# Substitutions in a nanobody directed at MIX23

The site on protein MIX23 from Strongyloidea is largely helical and mixes hydrocarbon side chains with acidic and basic ones. A binder must cover the nonpolar surface without stranding charged groups away from water or a partner. All structures and binding effects described here are computed, and none is measured.

Target sequence: MSSSAQVDCKDLAAFMTRLGALRKADDSVIIELNDALPTQSFHPKNSRATCEHVGKRLAELQLERIALIERCLSENQQQENSVPQGTMEARLLRNTIRQIRAEFEVEEIIGARTRKAVDERCGKIF

Starting nanobody: QVQLQESGGGLVMTGGSLRLSCAVSGRSVRFMDKAWFRQAPGKEREFVSGMGAMGGSTYSADSVKDRFTISRDKTKNTVYLQMNSLKPEDTAVYYCAAGPPSYGGGVVRPESYDYWGQGTQVTVSS

A model of the two together, with the target as the first chain:
């Protein structure tokens, strides 16, 4: 499932497509959690194991997204350092860098939603 | 590669306050869960308060949740523990810890943290 190392970081559309796919993968894991552990009553058998499995999967997916964002930010910053200031190329790279960097803020929003969803199902079990 | 350094410990009277600081340095530390644990003589290390990497959610042990507050300075990668209304039973070595993001209650578990500081002594006297 990890193909973040294969994305061409110079292609912003390819980066956003891959990041979006990784973000969508979270949805499947949350659906699994919601199906297994509704927010109402306790579910005595395997609830702890389910919560640990879901938590690990979500953490792995998020770490993969962070690694992708960090790699593409670094590669574009290195390229920006190698082009003359004041050129169209430098301006385009600066805009790309700004857009990639903003994805960390989106990850914070996603993380807050994810943690809330897991805490609603799993916090009562721990 | 990731290093944590606690400071701010010391001797304080019952009812007093202390603010512990944990300077966190290294690669990708802004995306790590951070927590404070403590260990009194003859006791196991116990969770005090923690902060999830993404989304800024905070968690505190029931015994301290009305008296201790965890916070952070994102620009300095520093985590704080404000300890108010201190009691003799708060006497312990306080440790700062950092690790990859975790869900499903991982913030409270010591095994979720790969990196630990050396500890700072807090002594609350009558």
């Amino acid at each position: 499932m990890s193909s973040s190392a294969q994305v061409d970081c110079k292609d912003l559309a390819a980066f956003m497509t891959r990041l979006g796919a990784l973000r969508k993968a979270d949805d499947s894991v949350i659906i699994e959690l919601n199906d297994a552990l509704p927010t109402q009553s306790f579910h005595p058998k395997n609830s702890r194991a389910t919560c640990e499995h879901v938590g690990k999967r979500l953490a792995e997916l998020q770490l993969e997204r962070i690694a992708l964002i960090e790699r593409c930010l670094s590669e574009n910053q290195q390229q920006e350092n190698s082009v003359p200031q004041g050129t169209m190329e430098a301006r385009l790279l600066r805009n790309t860098i700004r857009q990639i960097r903003a994805e960390f803020e989106v990850e914070e929003i996603i993380g807050a939603r994810t943690r809330k969803a897991v805490d609603e199902r799993c916090g009562k079990i721990f | 590669q990731v290093q944590l350094q606690e400071s701010g410990g010391g001797l304080v009277m019952t009812g007093g306050s202390l603010r512990l600081s944990c300077a966190v340095s290294g690669r990708s530390v802004r995306f790590m869960d951070k927590a404070w644990f403590r260990q009194a003589p003859g006791k196991e290390r116990e969770f005090v308060s923690g902060m999830g990497a993404m989304g800024g959610s905070t968690y505190s042990a029931d015994s301290v949740k009305d008296r201790f507050t965890i916070s952070r300075d994102k620009t300095k990668n520093t985590v704080y523990l404000q300890m108010n209304s201190l009691k003799p039973e708060d006497t312990a070595v306080y440790y700062c810890a950092a690790g990859p993001p975790s869900y499903g209650g991982g913030v409270v578990r010591p095994e979720s943290y790969d990196y630990w500081g050396q500890g700072t002594q807090v002594t609350v006297s009558s």

Numbering is sequential along each chain and follows no antibody scheme. Target residues are labelled as such; all others belong to the binder, whose binding loops are CDR1, CDR2 and CDR3. Each candidate is compared with the working design, the best so far, which is initially the starting nanobody.

## 1. F31P, G52A, P100L and V107Y

With F31P, G52A, P100L and V107Y in place, the binder is predicted to underperform the working design. No reliable bound arrangement emerges, so the new contacts are unknown. Proline removes the CDR1 ring that rests against target I66 and F104 and restricts the backbone, but any of the substitutions could be responsible.

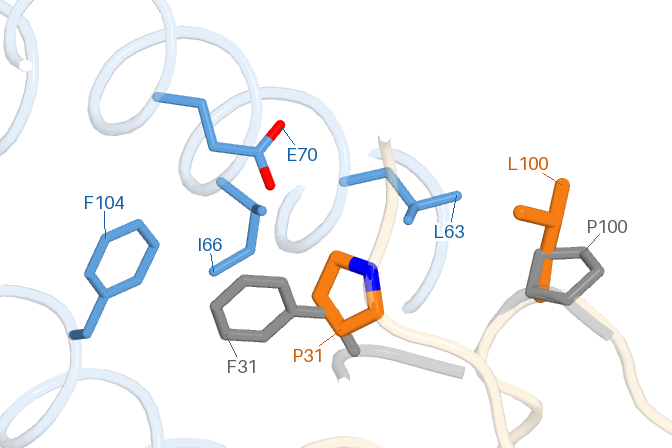
F31P and P100L near target L63, I66 and F104, with old side chains gray, new ones orange and target residues blue. These views use one predicted model apiece and draw its polar contacts as dashes; the text follows the consensus of the predictions, so the two can differ.

## 2. M32F, G52V, P100R and G104Y

Under M32F, G52V, P100R and G104Y, predicted affinity moves upward. In CDR3, Y104 covers target C51, E52, V118 and C122, a patch glycine hardly reaches, and R100 settles against target L63. V52 in CDR2 meets target R115, while position 32 stays out of contact. The added coverage plausibly outweighs the loss of Y59's hydrogen bond to target D119. This becomes the working design.

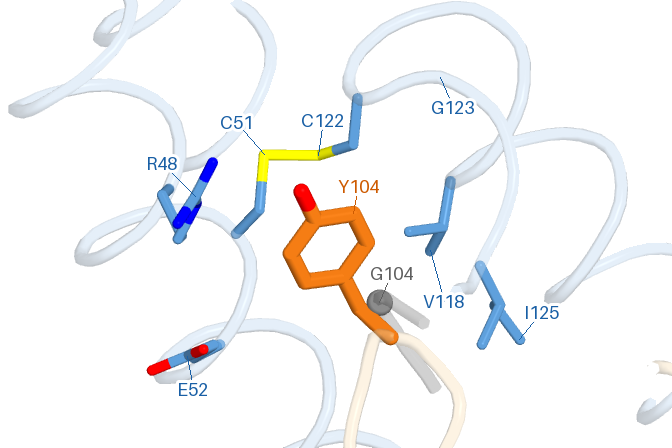
G104Y beside target C51, E52, V118 and C122.

## 3. Y59F, R100G, Y103D and G105A

Together, Y59F, R100G, Y103D and G105A are a predicted loss for binding. Y103 lies across target G55, L58, A59, G111, T114 and R115 and hydrogen-bonds to target Q62; aspartate keeps only the glycine contact. A short, charged group seems ill suited to this largely nonpolar surface. Positions 59 and 100 also lose contact, although A105 reaches target F126.

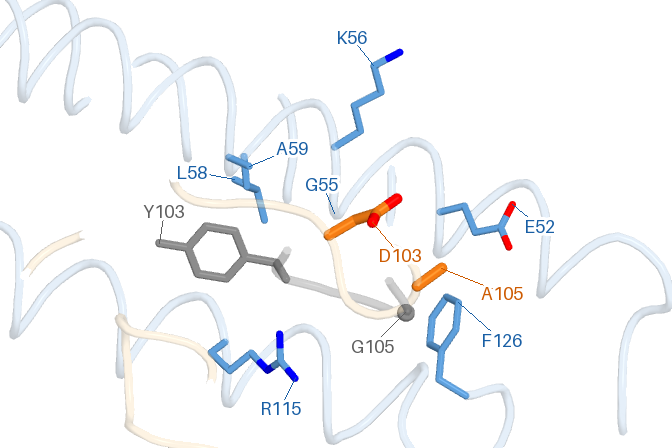
Y103D and G105A with target G55, L58, A59, R115 and F126.

## 4. M54N and G106D

Within the binder, M54N and G106D increase the predicted affinity for the target. In CDR2, methionine only leans against target Q62, whereas asparagine hydrogen-bonds to it, and a backbone hydrogen bond links position 54 to target R115. A small amide may suit these polar neighbours better. D106 just grazes target I125. Both substitutions are carried forward.

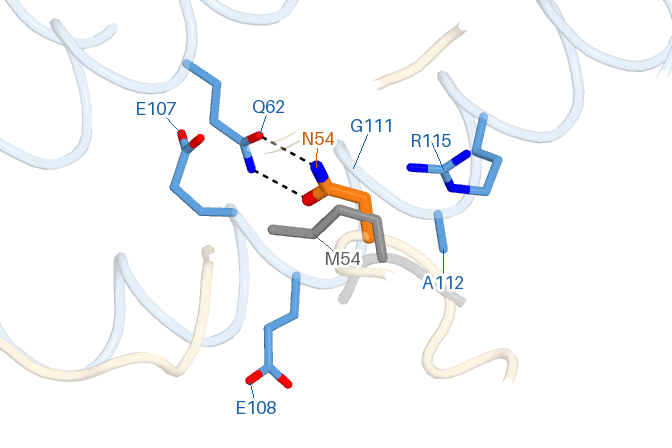
M54N among target Q62, G111 and R115.

## 5. R27H and F31S

After R27H and F31S, the modelled binder holds the target more loosely than the working design does. Histidine loses arginine's salt bridge to target E70, and serine cannot replace the ring's coverage of target I66, F104, E107 and E108. Neighbouring R30 also loses its salt bridges, suggesting a wider disturbance of CDR1.

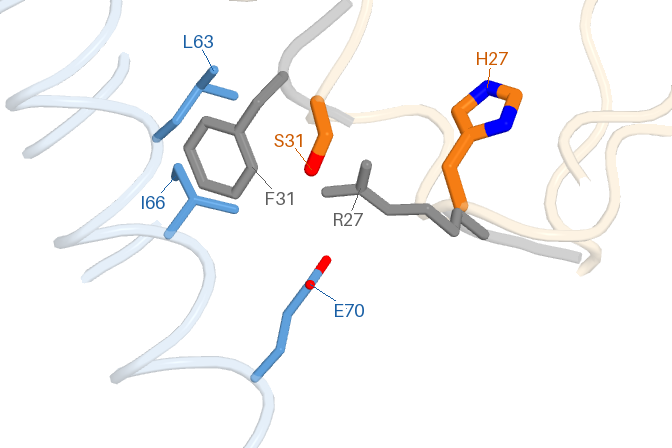
F31S and R27H near target L63, I66 and E70, with the old binder laid onto the new pose.

## 6. Y103Q and Y104S

Predicted affinity after Y103Q and Y104S stands below that of the working design. Q103 retains only target G55, and S104 merely brushes target I125, leaving target C51, E52 and C122. Both replacements can form hydrogen bonds, so the loss probably reflects the missing aromatic surface in CDR3.

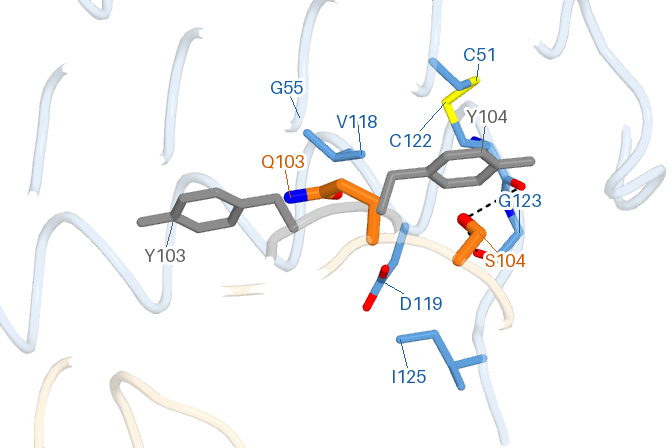
Y103Q and Y104S near target C51, G55, C122 and I125.

## 7. R100M and P101Y

With R100M and P101Y in place, the binder is predicted to fall far short of the working design. M100 still meets target L63, while Y101 trades that residue for target A59 and a hydrogen bond to target Q62. The backbone hydrogen bond between S102 and target R115 disappears. Proline may help shape CDR3, but the contacts alone do not explain so large a drop.

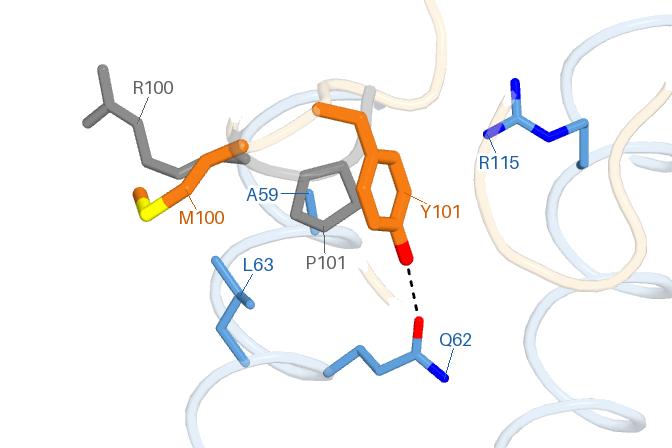
P101Y and R100M with target A59, Q62, L63 and R115.

## 8. R30P and R100Y

Under R30P and R100Y, computed affinity moves downward. R30 in CDR1 lies against target F104 and forms salt bridges with target E105 and E108; proline offers no charge and loses all of these. Y100 preserves contact with target L63, so the lost charge pairing is the likelier cause.

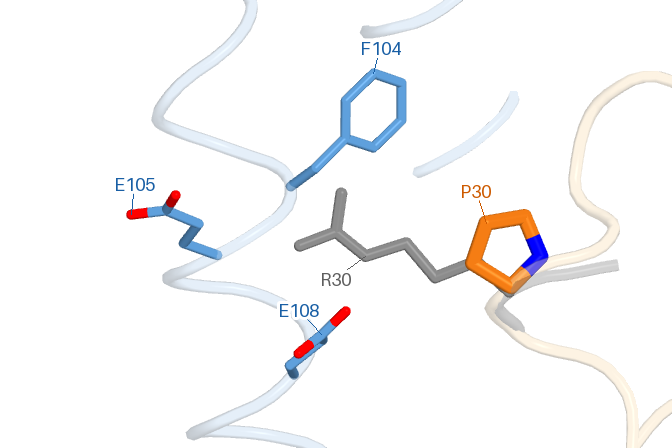
R30P opposite target F104, E105 and E108.

## 9. A53L and G105L

The combination of A53L and G105L is a predicted loss for binding. Position 53 in CDR2 gives up a backbone hydrogen bond with target R115, and L105 in CDR3 only skims target R115 and I125. Neither leucine finds a snug site, so their bulk may disturb the loops without burying useful surface.

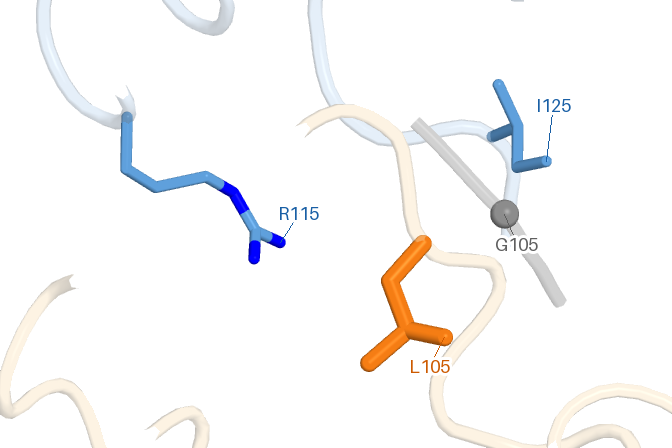
G105L near target R115 and I125.

## 10. R30Y, V52T, G55P and R100M

Within the binder, R30Y, V52T, G55P and R100M decrease the expected affinity. Neutral tyrosine cannot maintain the salt bridges to target E105 and E108. T52 draws back from target R115 and M100 from target L63. P55 gains contact with target G111 and A112, apparently too little to compensate.

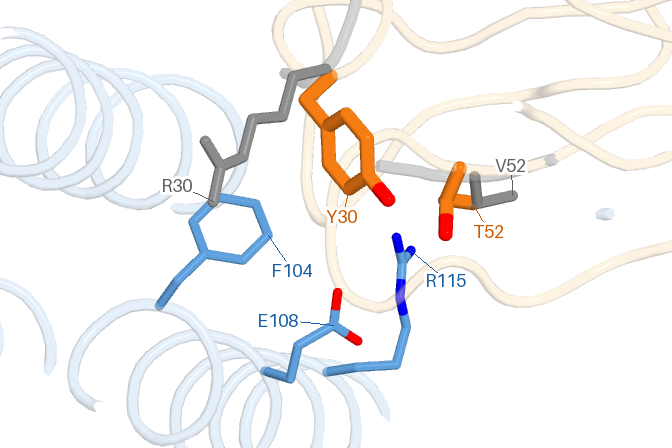
R30Y and V52T near target F104, E108 and R115, with the old binder laid onto the new pose.

## 11. S57E and V107Q

After S57E and V107Q, the binder is predicted to hold the target more tightly than the working design does. Serine makes no lasting contact, but glutamate extends from CDR2 to target F126 and forms a salt bridge with target K124. This plausibly offsets both its nearness to acidic target D119 and position 107's departure from target F126. The candidate becomes the working design.

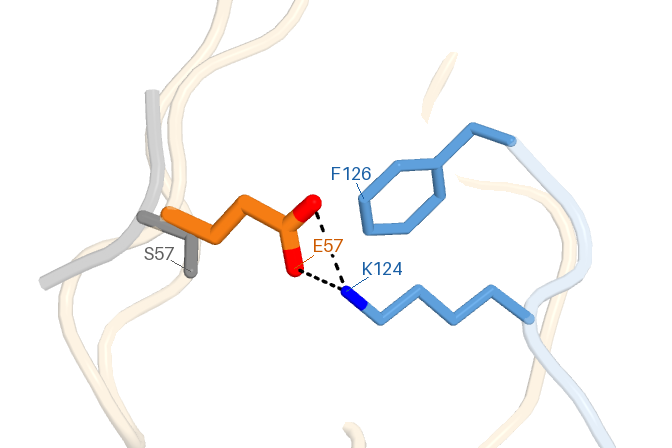
S57E beside target K124 and F126.

## 12. R27K and G55A

Computed affinity after R27K and G55A stands below that of the working design. Lysine keeps the positive charge yet loses the salt bridge to target E70, perhaps because it lacks arginine's reach. A55 makes only glancing contact with target A112 and R115, while P101 and Y103 sit less closely against target Q62.

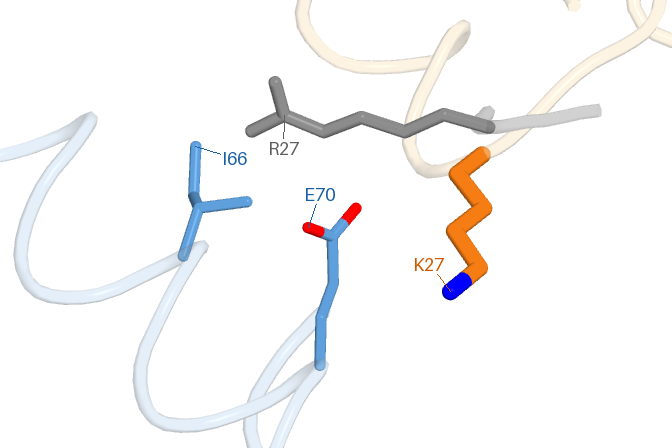
R27K near target I66 and E70.

## 13. F32L and Y59L

With F32L and Y59L in place, the modelled binder appears to outbind the working design. Position 32 remains off the interface, and L59 keeps tyrosine's contact with target F126. Framework F47 now joins it, V52 shifts to target I125, and E57 pairs with target R115. The smaller leucine may let the target's hydrophobic tail nestle closer. Both substitutions are retained, despite the loss of R27's salt bridge.

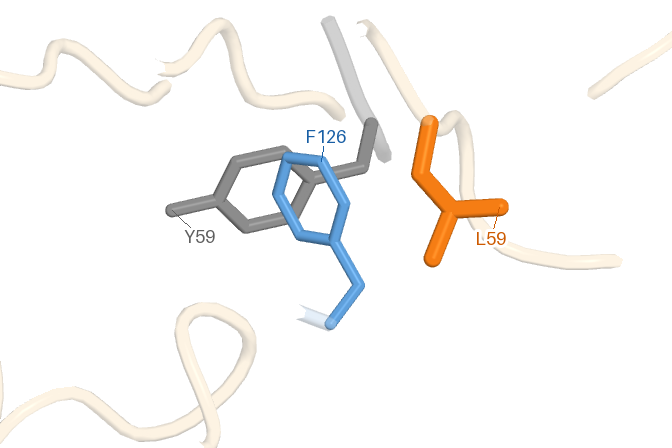
Y59L against target F126.

## 14. F31M and V108I

Under F31M and V108I, predicted affinity moves downward. Methionine touches the same target residues as phenylalanine, though a flexible chain may fit them less well than a flat ring. In CDR3, I108 makes poorer contact with target F126 than valine does, and F47 loses that partner too. Either site could account for the decline.

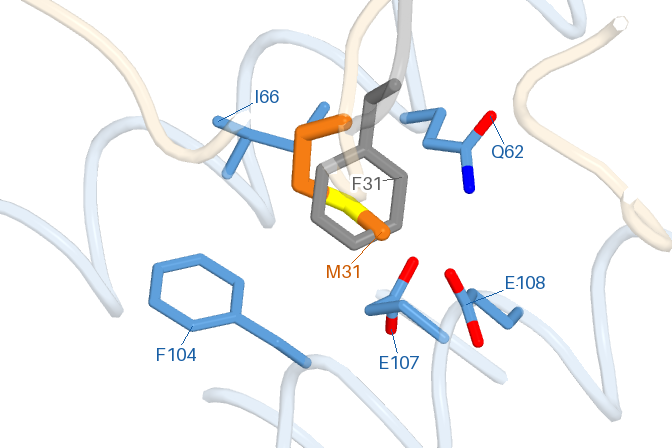
F31M among target I66, F104, E107 and E108.

## 15. F31Y and Y104W

Jointly, F31Y and Y104W are a large predicted loss for binding. Y31 hydrogen-bonds to the backbone of target F104 but leaves target E107 and E108. W104 spreads to target R48, V118 and I125 and hydrogen-bonds to the backbone of target C122 and G123. S28 loses side-chain contact with target E70. The larger side chains may displace the loops, but these contacts leave the size of the loss unexplained.

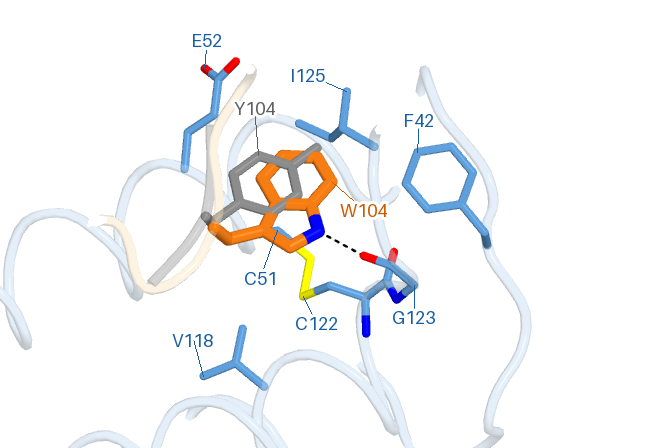
Y104W with target C51, E52, V118, C122 and G123.

## 16. S28R and Y104V

Within the binder, S28R and Y104V sharply decrease the predicted affinity. R28 in CDR1 replaces serine's side-chain hydrogen bond to target E70 with a salt bridge, which looks favourable. V104 keeps target C51 and E52 but no longer reaches target C122 and K124. Losing the ring is a plausible cause, although it is not tested alone.

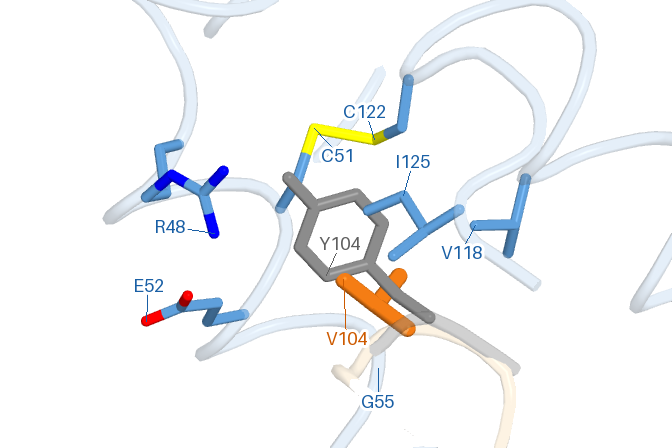
Y104V near target C51, E52, C122 and I125.

## The resulting design and what the target favours

Candidate 13 is the best design overall. It is predicted to bind far better than the starting nanobody, with a confidently modelled interface, and carries M32L, G52V, M54N, S57E, Y59L, P100R, G104Y, G106D and V107Q.

Final sequence: QVQLQESGGGLVMTGGSLRLSCAVSGRSVRFLDKAWFRQAPGKEREFVSGMVANGGETLSADSVKDRFTISRDKTKNTVYLQMNSLKPEDTAVYYCAAGRPSYYGDQVRPESYDYWGQGTQVTVSS

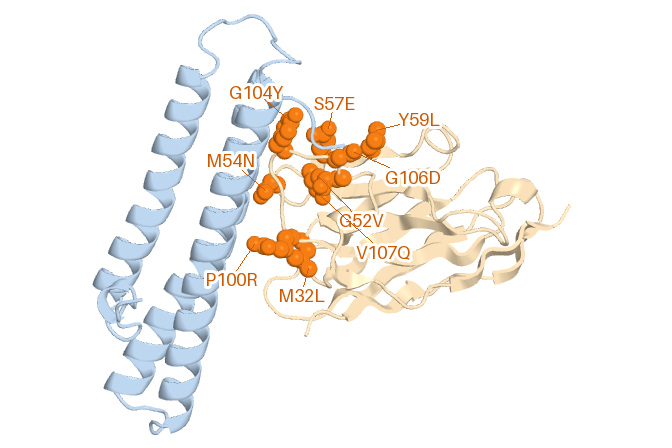
The final complex, with the target pale blue, the binder pale orange and side chains that differ from the start as orange spheres.

Because every candidate combines substitutions, preferences at single positions remain inferences. On the target's helices, the predictions favour aromatic side chains of moderate size: Y103 over target L58, A59 and T114, Y104 over target C51 and C122, and F31 against target I66 and F104. R100 and P101 cover target L63. At the target's tail, they favour a hydrophobic cluster of F47, V52, L59 and V108 around target F126, with CDR3 backbone hydrogen bonds to target K124 and I125.

The favoured polar groups each have a partner: a cation at position 30 for target E105 and E108, an acid at 57 for target R115 or K124, an amide at 54 for target Q62, and a hydroxyl at 28 for target E70.

The predictions argue against shrinking or enlarging the rings at 31 and 104, replacing Y103 with smaller polar residues, removing the charge at 30, and adding bulk at 53, 101 or 105. An extra hydrogen bond or salt bridge does not by itself signal a better design.